Scientist: This site on a bacterial type II toxin-antitoxin ParE-like toxin domain mixes greasy side chains with lysine and arginine. How does a 64-residue minibinder cover the first while accommodating the charges?

The target is: MKVYETQKFRRLREKLKSNTEKDALKNAIVEVVKNPLAYKKLKGEFKDMRRYKYTIDGQERRLIFKIEGDILYLVSFGPREGIYK

The starting binder is: MSKFVMIWDNLVIAVIKDDDGSVSVYEFPANLEELRKALEETKDPKLREAIKEAIELLEERESQ

Predicted complex (target, then binder):
Amino acid sequence: MKVYETQKFRRLREKLKSNTEKDALKNAIVEVVKNPLAYKKLKGEFKDMRRYKYTIDGQERRLIFKIEGDILYLVSFGPREGIYK
Amino acid sequence: MSKFVMIWDNLVIAVIKDDDGSVSVYEFPANLEELRKALEETKDPKLREAIKEAIELLEERESQ
């Protein structure tokens, strides 16, 4: 399985300044790479996407990724707030 | 085999999934001299491939 990041993912991670946020994202990437199929697909308009949840100082974060054939795409990450909109 | 290589600030980070399913994380200074030295000292084919990719990424950015 090949692993790529989207341009959006790269821009977002390059903006991170906190070592705590960087380490948490690094660990999230590791967990997704370990077993990407262990995480259920989202429903509705994002049904091709999958979500891995992680926490920074009690605040929820999500790593959004997608599997197409033998390729894993790291698509986005960030706070839960987008879900309530 | 799965690998993901990125340059992040002053580090190269390589995430490598081995055949047994285990995942290892390697970090190197984002510096061509250090990466070339690491390549010479490394025997593991998977890690060697990750270091070569890192060198290519860093050379492309430094040539701009």

Colleague: It presents three strands, with F4 and W8 on hydrophobic patches, and D9 and E27 paired with target K22 and K26. All structures and binding effects here are computed, not measured. Substitutions are in the binder, and each mutant is compared with the baseline, the best design so far.

Scientist: Would K3R + F4W + E27I be a step backward?

Colleague: Yes, predicted binding worsens greatly, with no reliable placement. Binder K3 only grazes target V3, but F4 nestles among target V3, E5, I29 and L74. Tryptophan may crowd that patch, and isoleucine cannot keep the salt bridge to K26.

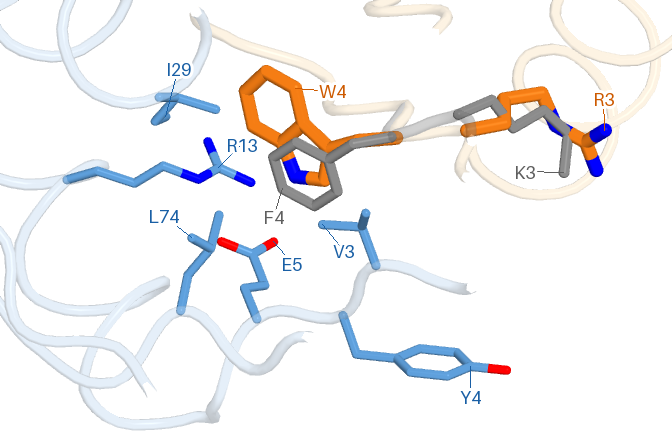
F4W and K3R, overlaid on the baseline pose near target V3, E5, I29 and L74, with old side chains gray, new ones orange and target residues blue. Here and below, any dashes link polar atoms that lie close in one sampled model; the text counts only contacts that most of the models share.

Scientist: How does K17L + R61K compare with the baseline?

Colleague: It probably binds far less well, and its position becomes uncertain. Binder K17, on the second strand, lies against target V33 and K34 and hydrogen-bonds to the K34 backbone. Branched leucine may fit poorly there; binder R61 has no steady contact.

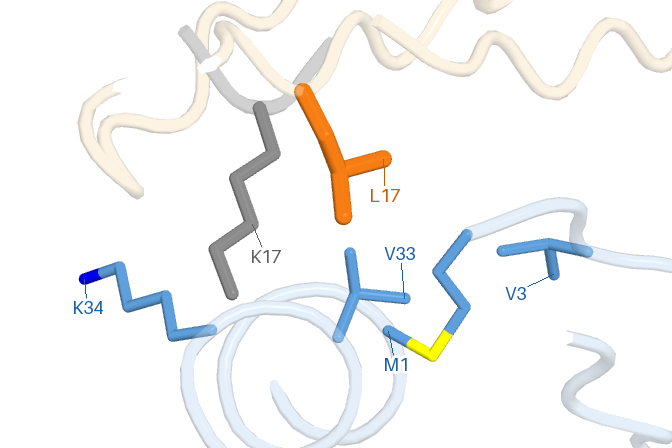
K17L beside target V33 and K34.

Scientist: Does D9E + K17M cost us anything?

Colleague: Yes, much predicted binding is lost, along with any clear pose. Glutamate keeps the loop's charge but may misalign the bridge to target K22. Methionine puts a long, uncharged chain beside V33. Either could be responsible.

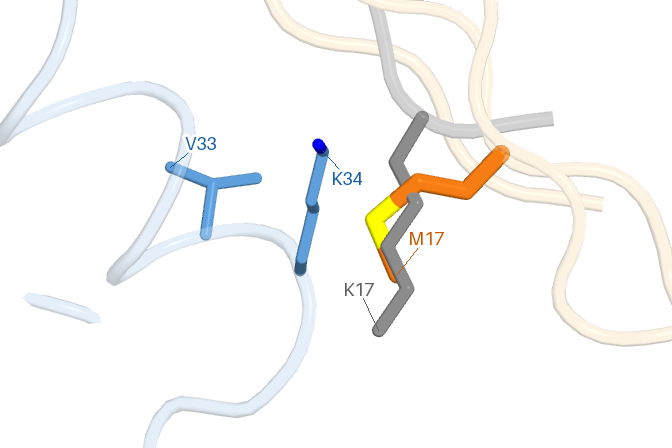
K17M near target V33 and K34.

Scientist: Is F4V + D9E + I13V a step backward?

Colleague: Yes, a large one in the prediction, which finds no dependable arrangement. Besides lengthening the acid, it shrinks binder F4 and I13, possibly leaving gaps over target I29 and K26.

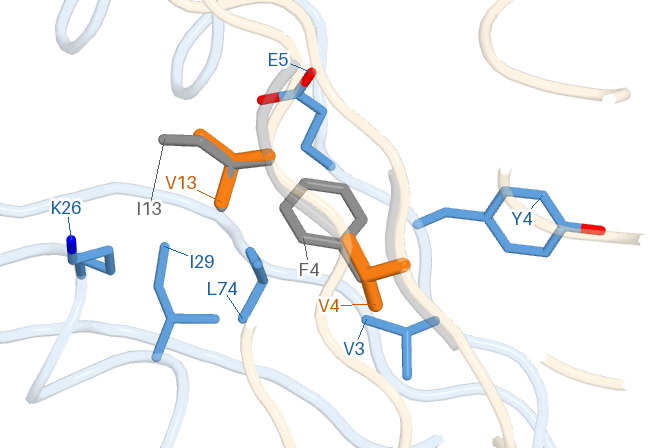
F4V and I13V, overlaid on the baseline pose near target V3, K26, I29 and L74.

Scientist: Evaluate D9Q + V23T against the baseline.

Colleague: It is expected to underperform badly, without settling on the target. Glutamine removes the charge facing target K22, while threonine brings a hydroxyl to where binder V23, on the third strand, touches V30 and K34.

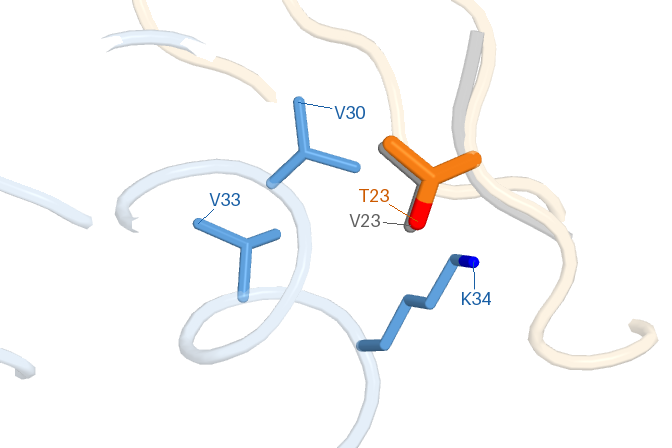
V23T, overlaid on the baseline pose beside target V30 and K34.

Scientist: Is there a price for F4L + V25K + E27Q?

Colleague: Yes, a steep predicted one, and the docking is uncertain. Leucine lacks the flat ring of F4. Binder V25 only brushes target K26 and V30, but adding lysine there while neutralizing E27 could repel K26.

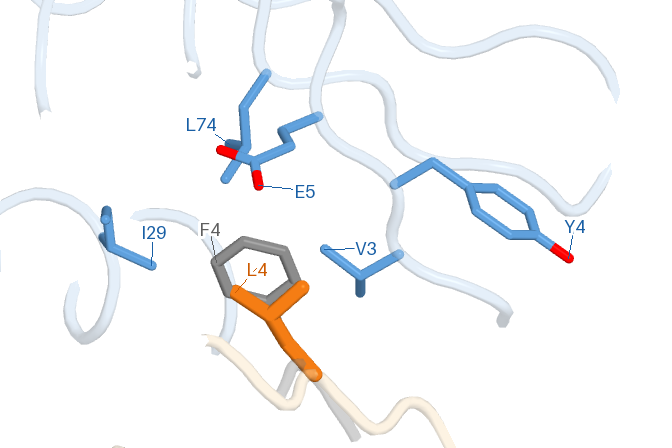
F4L, overlaid on the baseline pose among target V3, E5, I29 and L74.

Scientist: Would V15A + E27W set us back?

Colleague: Yes, modelled binding falls sharply, with no trustworthy pose. Alanine offers target V33 less surface than valine, and tryptophan replaces the acidic partner of K26 with a bulky ring. Both may contribute.

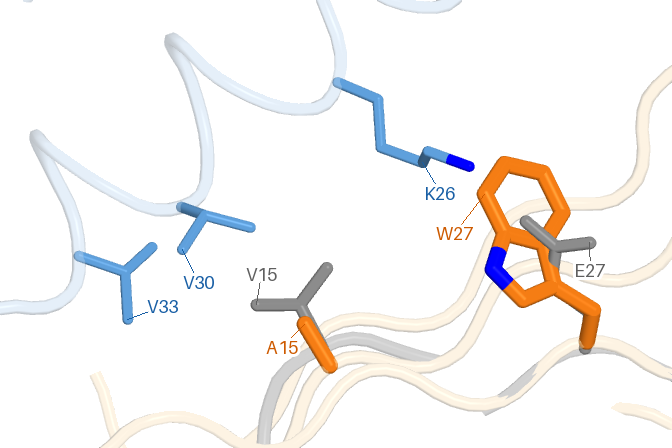
E27W and V15A, overlaid on the baseline pose near target K26, V30 and V33.

Scientist: How does M1E + S24T + R61K measure up?

Colleague: It probably falls far below the baseline, and cannot be placed reliably. Binder M1 just grazes the target's M1, and the other two lack steady contacts, so the interface does not explain this.

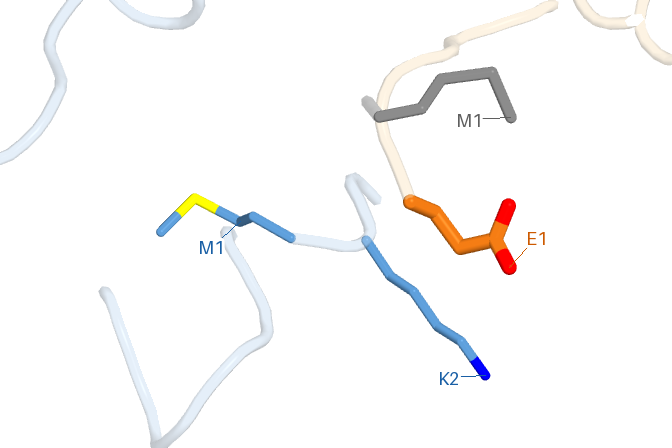
M1E, overlaid on the baseline pose near target M1 and K2.

Scientist: Do we lose anything with F4E + E27D?

Colleague: Yes, a great deal of predicted binding, and no convincing complex emerges. Glutamate would put charge on a greasy patch, close to the target's own E5. The shorter aspartate may also struggle to reach K26.

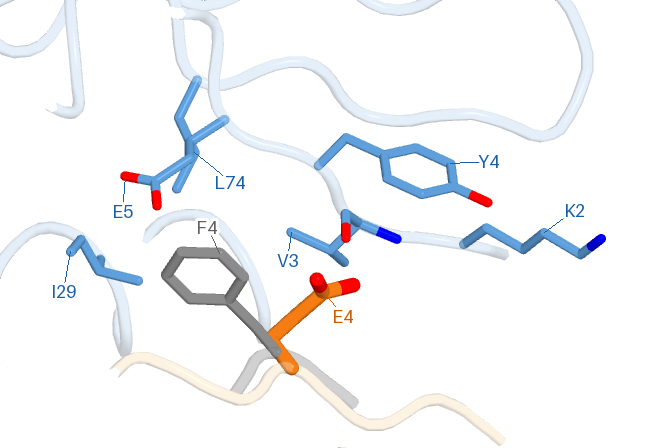
F4E, overlaid on the baseline pose among target V3, E5, I29 and L74.

Scientist: Would F4D + R61K be a step backward?

Colleague: Yes, expected binding is far worse and the pose unresolved. Binder R61 lies outside the steady interface, so suspicion falls on trading the ring for a small acid that would be costly to bury against target I29 and L74.

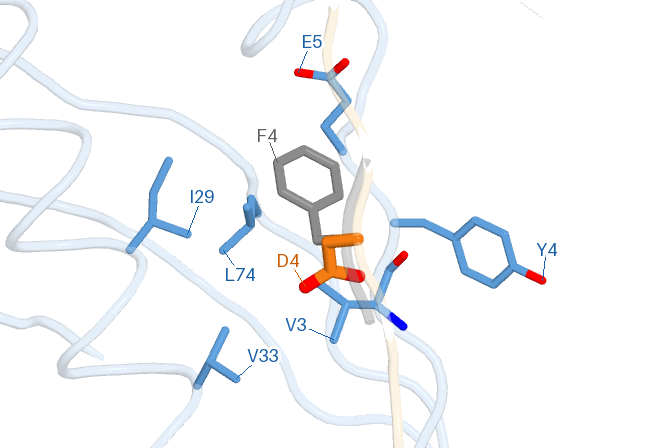
F4D, overlaid on the baseline pose among target V3, E5, I29 and L74.

Scientist: Assess M6L + I13M against the baseline.

Colleague: It probably underperforms. Binder L6 still rests on target R13, and M13 on K26. Binder W8 even adds contact with K26, and K17 a hydrogen bond to the V33 backbone. The contacts leave the decline unexplained.

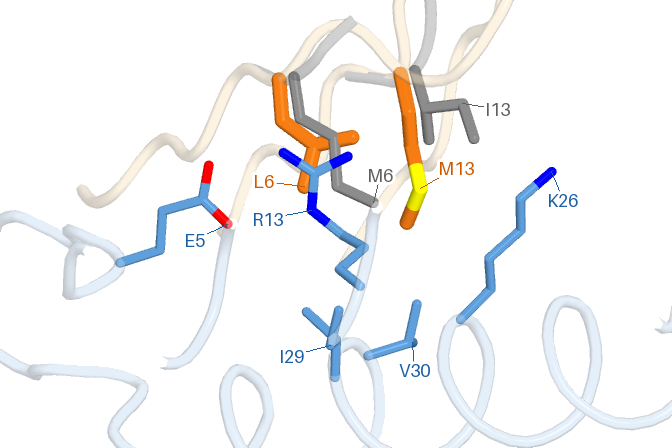
M6L and I13M beside target R13 and K26.

Scientist: Does M6W + W8L + R61Q cost us binding?

Colleague: Yes, heavily in the prediction, which leaves the orientation in doubt. Binder W8 spans target R13, L16, K22 and L25 and hydrogen-bonds to the R13 backbone. Leucine covers less, and a ring at position 6 may crowd R13.

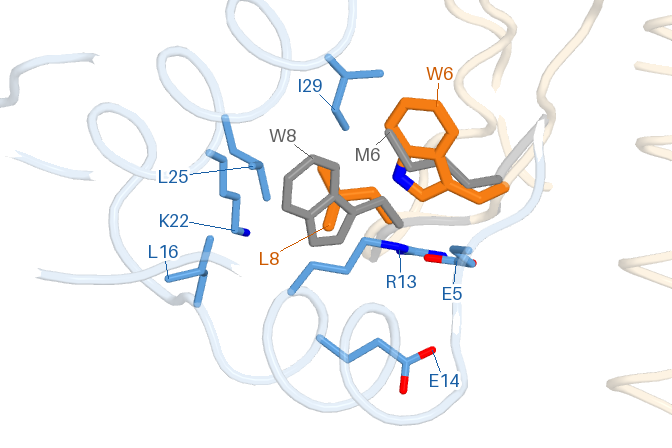
W8L and M6W, overlaid on the baseline pose near target R13, L16, K22 and L25.

Scientist: Would I7V + V15I be a step backward?

Colleague: No, a predicted step forward, and it becomes the baseline. Binder V7 keeps the backbone hydrogen bond to target R13. Position 15 shifts from V33 to I29 and V30, while binder V23 gives up V30. Isoleucine's extra carbon plausibly fits this helical face better, though neither substitution is tested alone.

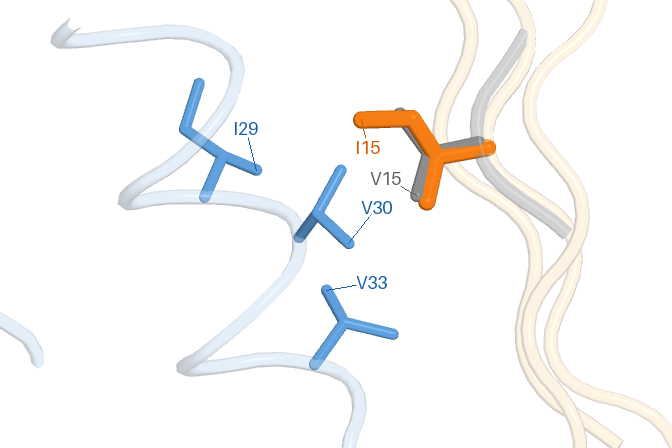
V15I beside target I29, V30 and V33.

Scientist: How does I13M + V23E compare with that baseline?

Colleague: It probably does far worse, with no secure placement. Glutamate might seem suited to target K34, but valine packs against that residue, and a charge may sit badly near V30. Flexible methionine may also cover K26 less snugly.

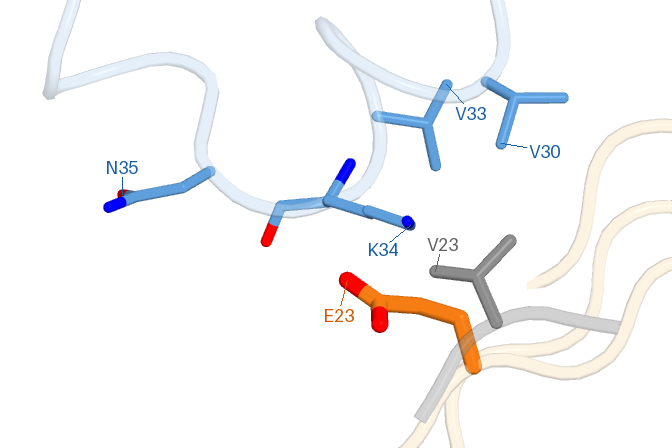
V23E near target V30, V33 and K34.

Scientist: Does K3A + E27Q carry a cost?

Colleague: Yes, predicted binding is reduced. Binder position 3 loses its light touch on target V3, and the salt bridge to K26 becomes a neutral hydrogen bond. That suggests the charge helps, although the two effects are entangled.

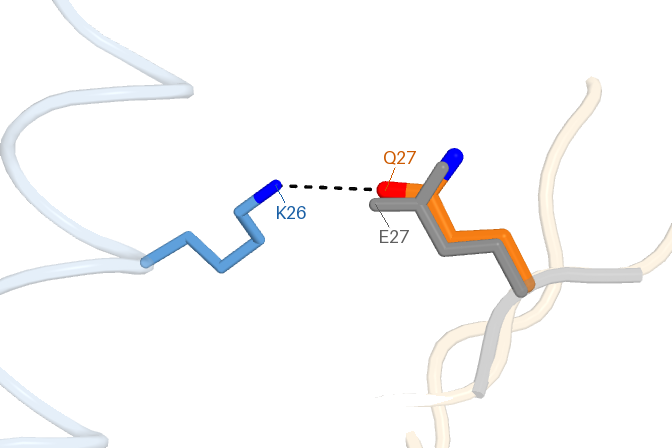
E27Q beside target K26.

Scientist: Is I15V + V23L a move backward?

Colleague: Yes, a large one by prediction, with no credible pose. Returning to valine trims the side chain covering target I29 and V30, and leucine may be awkward against K34.

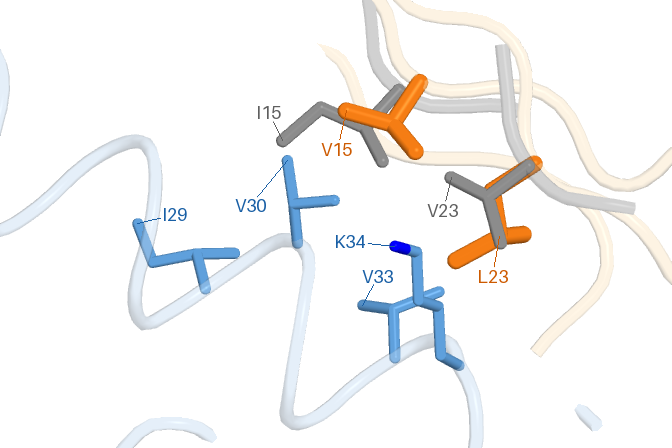
I15V and V23L, overlaid on the baseline pose near target I29, V30 and K34.

Scientist: Evaluate V23A + V25I against the baseline.

Colleague: It is predicted to underperform by a wide margin. Yet binder A23 still meets target K34, I25 still skims V30, and K17 gains packing on K34. Alanine may bury too little, but the contacts hardly explain so large a drop.

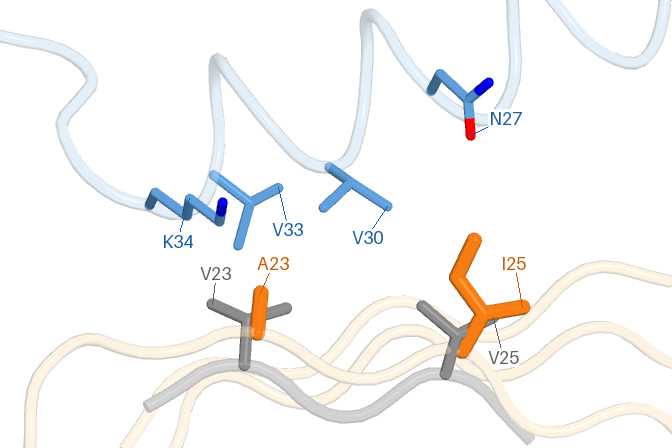
V23A and V25I near target V30 and K34.

Scientist: Does K3R + K17A + E56R cost us anything?

Colleague: No, it gains predicted binding and becomes the baseline. Binder A17 keeps contact with target V33 but loses the hydrogen bonds to the V33 and K34 backbone. R3 grazes target M1 and V3, R56 has no steady contact, and the two chains' M1 residues gain a backbone hydrogen bond. A small residue at 17 may let the sheet settle, but the credit cannot be divided.

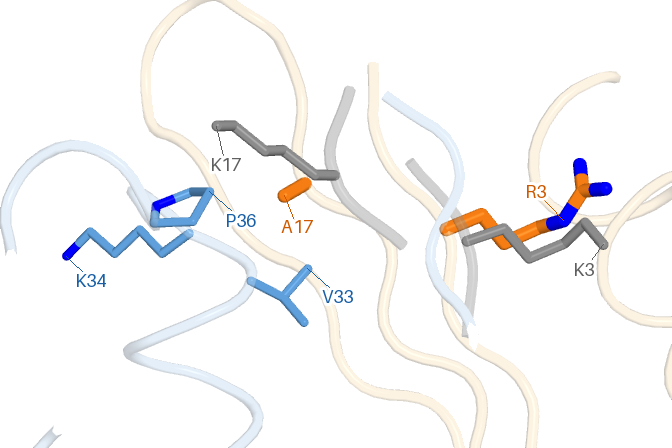
K17A and K3R, shown with target V33, K34 and P36.

Scientist: Would S2A + W8Y + N10D be a step backward?

Colleague: Yes, predicted binding worsens greatly, and the placement is unreliable. Alanine lacks the hydroxyl that could link binder S2 to the target's M1 backbone, and tyrosine may not fill the space among R13, L16, K22 and L25. Binder N10 has no steady contact.

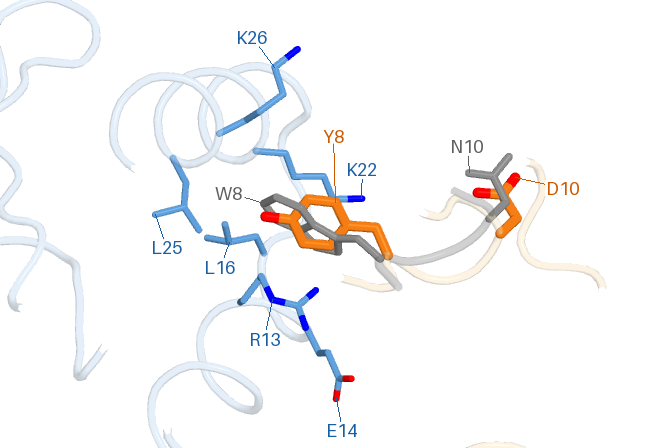
W8Y and N10D near target R13, L16, K22 and L25.

Scientist: Which design comes out best overall?

Colleague: The one carrying K3R + I7V + V15I + K17A + E56R. Its modelled interface is confident, and its predicted binding is far better than the start's.

Its sequence is: MSRFVMVWDNLVIAIIADDDGSVSVYEFPANLEELRKALEETKDPKLREAIKEAIRLLEERESQ

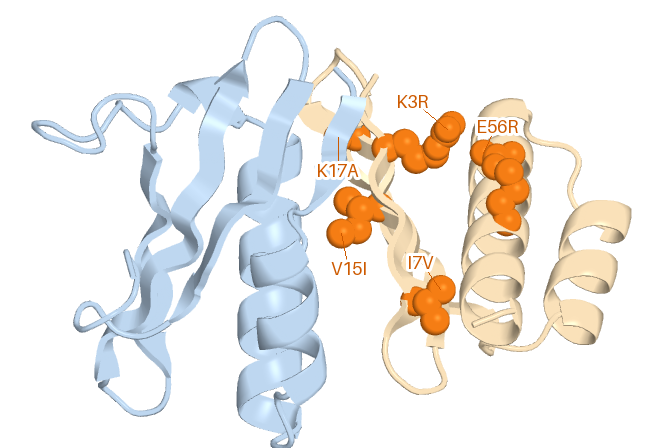
The final complex, with the target pale blue, the binder pale orange and side chains that differ from the start as orange spheres.

Scientist: So what does this target want from a binder?

Colleague: The predictions favor phenylalanine at binder position 4, over target V3, I29 and L74, and tryptophan at 8, among R13, L16, K22 and L25. They favor isoleucine at 15 against I29, V30 and V33, with alanine accommodated at 17. M6, I13 and V23 supply nonpolar cover for target R13, K26 and K34, while D9 and E27 supply acids for K22 and K26. The first strand adds hydrogen bonds to target M1 and R13.

They disfavor replacing either aromatic, neutralizing or resizing those acids, putting leucine or methionine at 17, and changing the size or polarity of V23. Every mutant combines substitutions, so these preferences are inferences.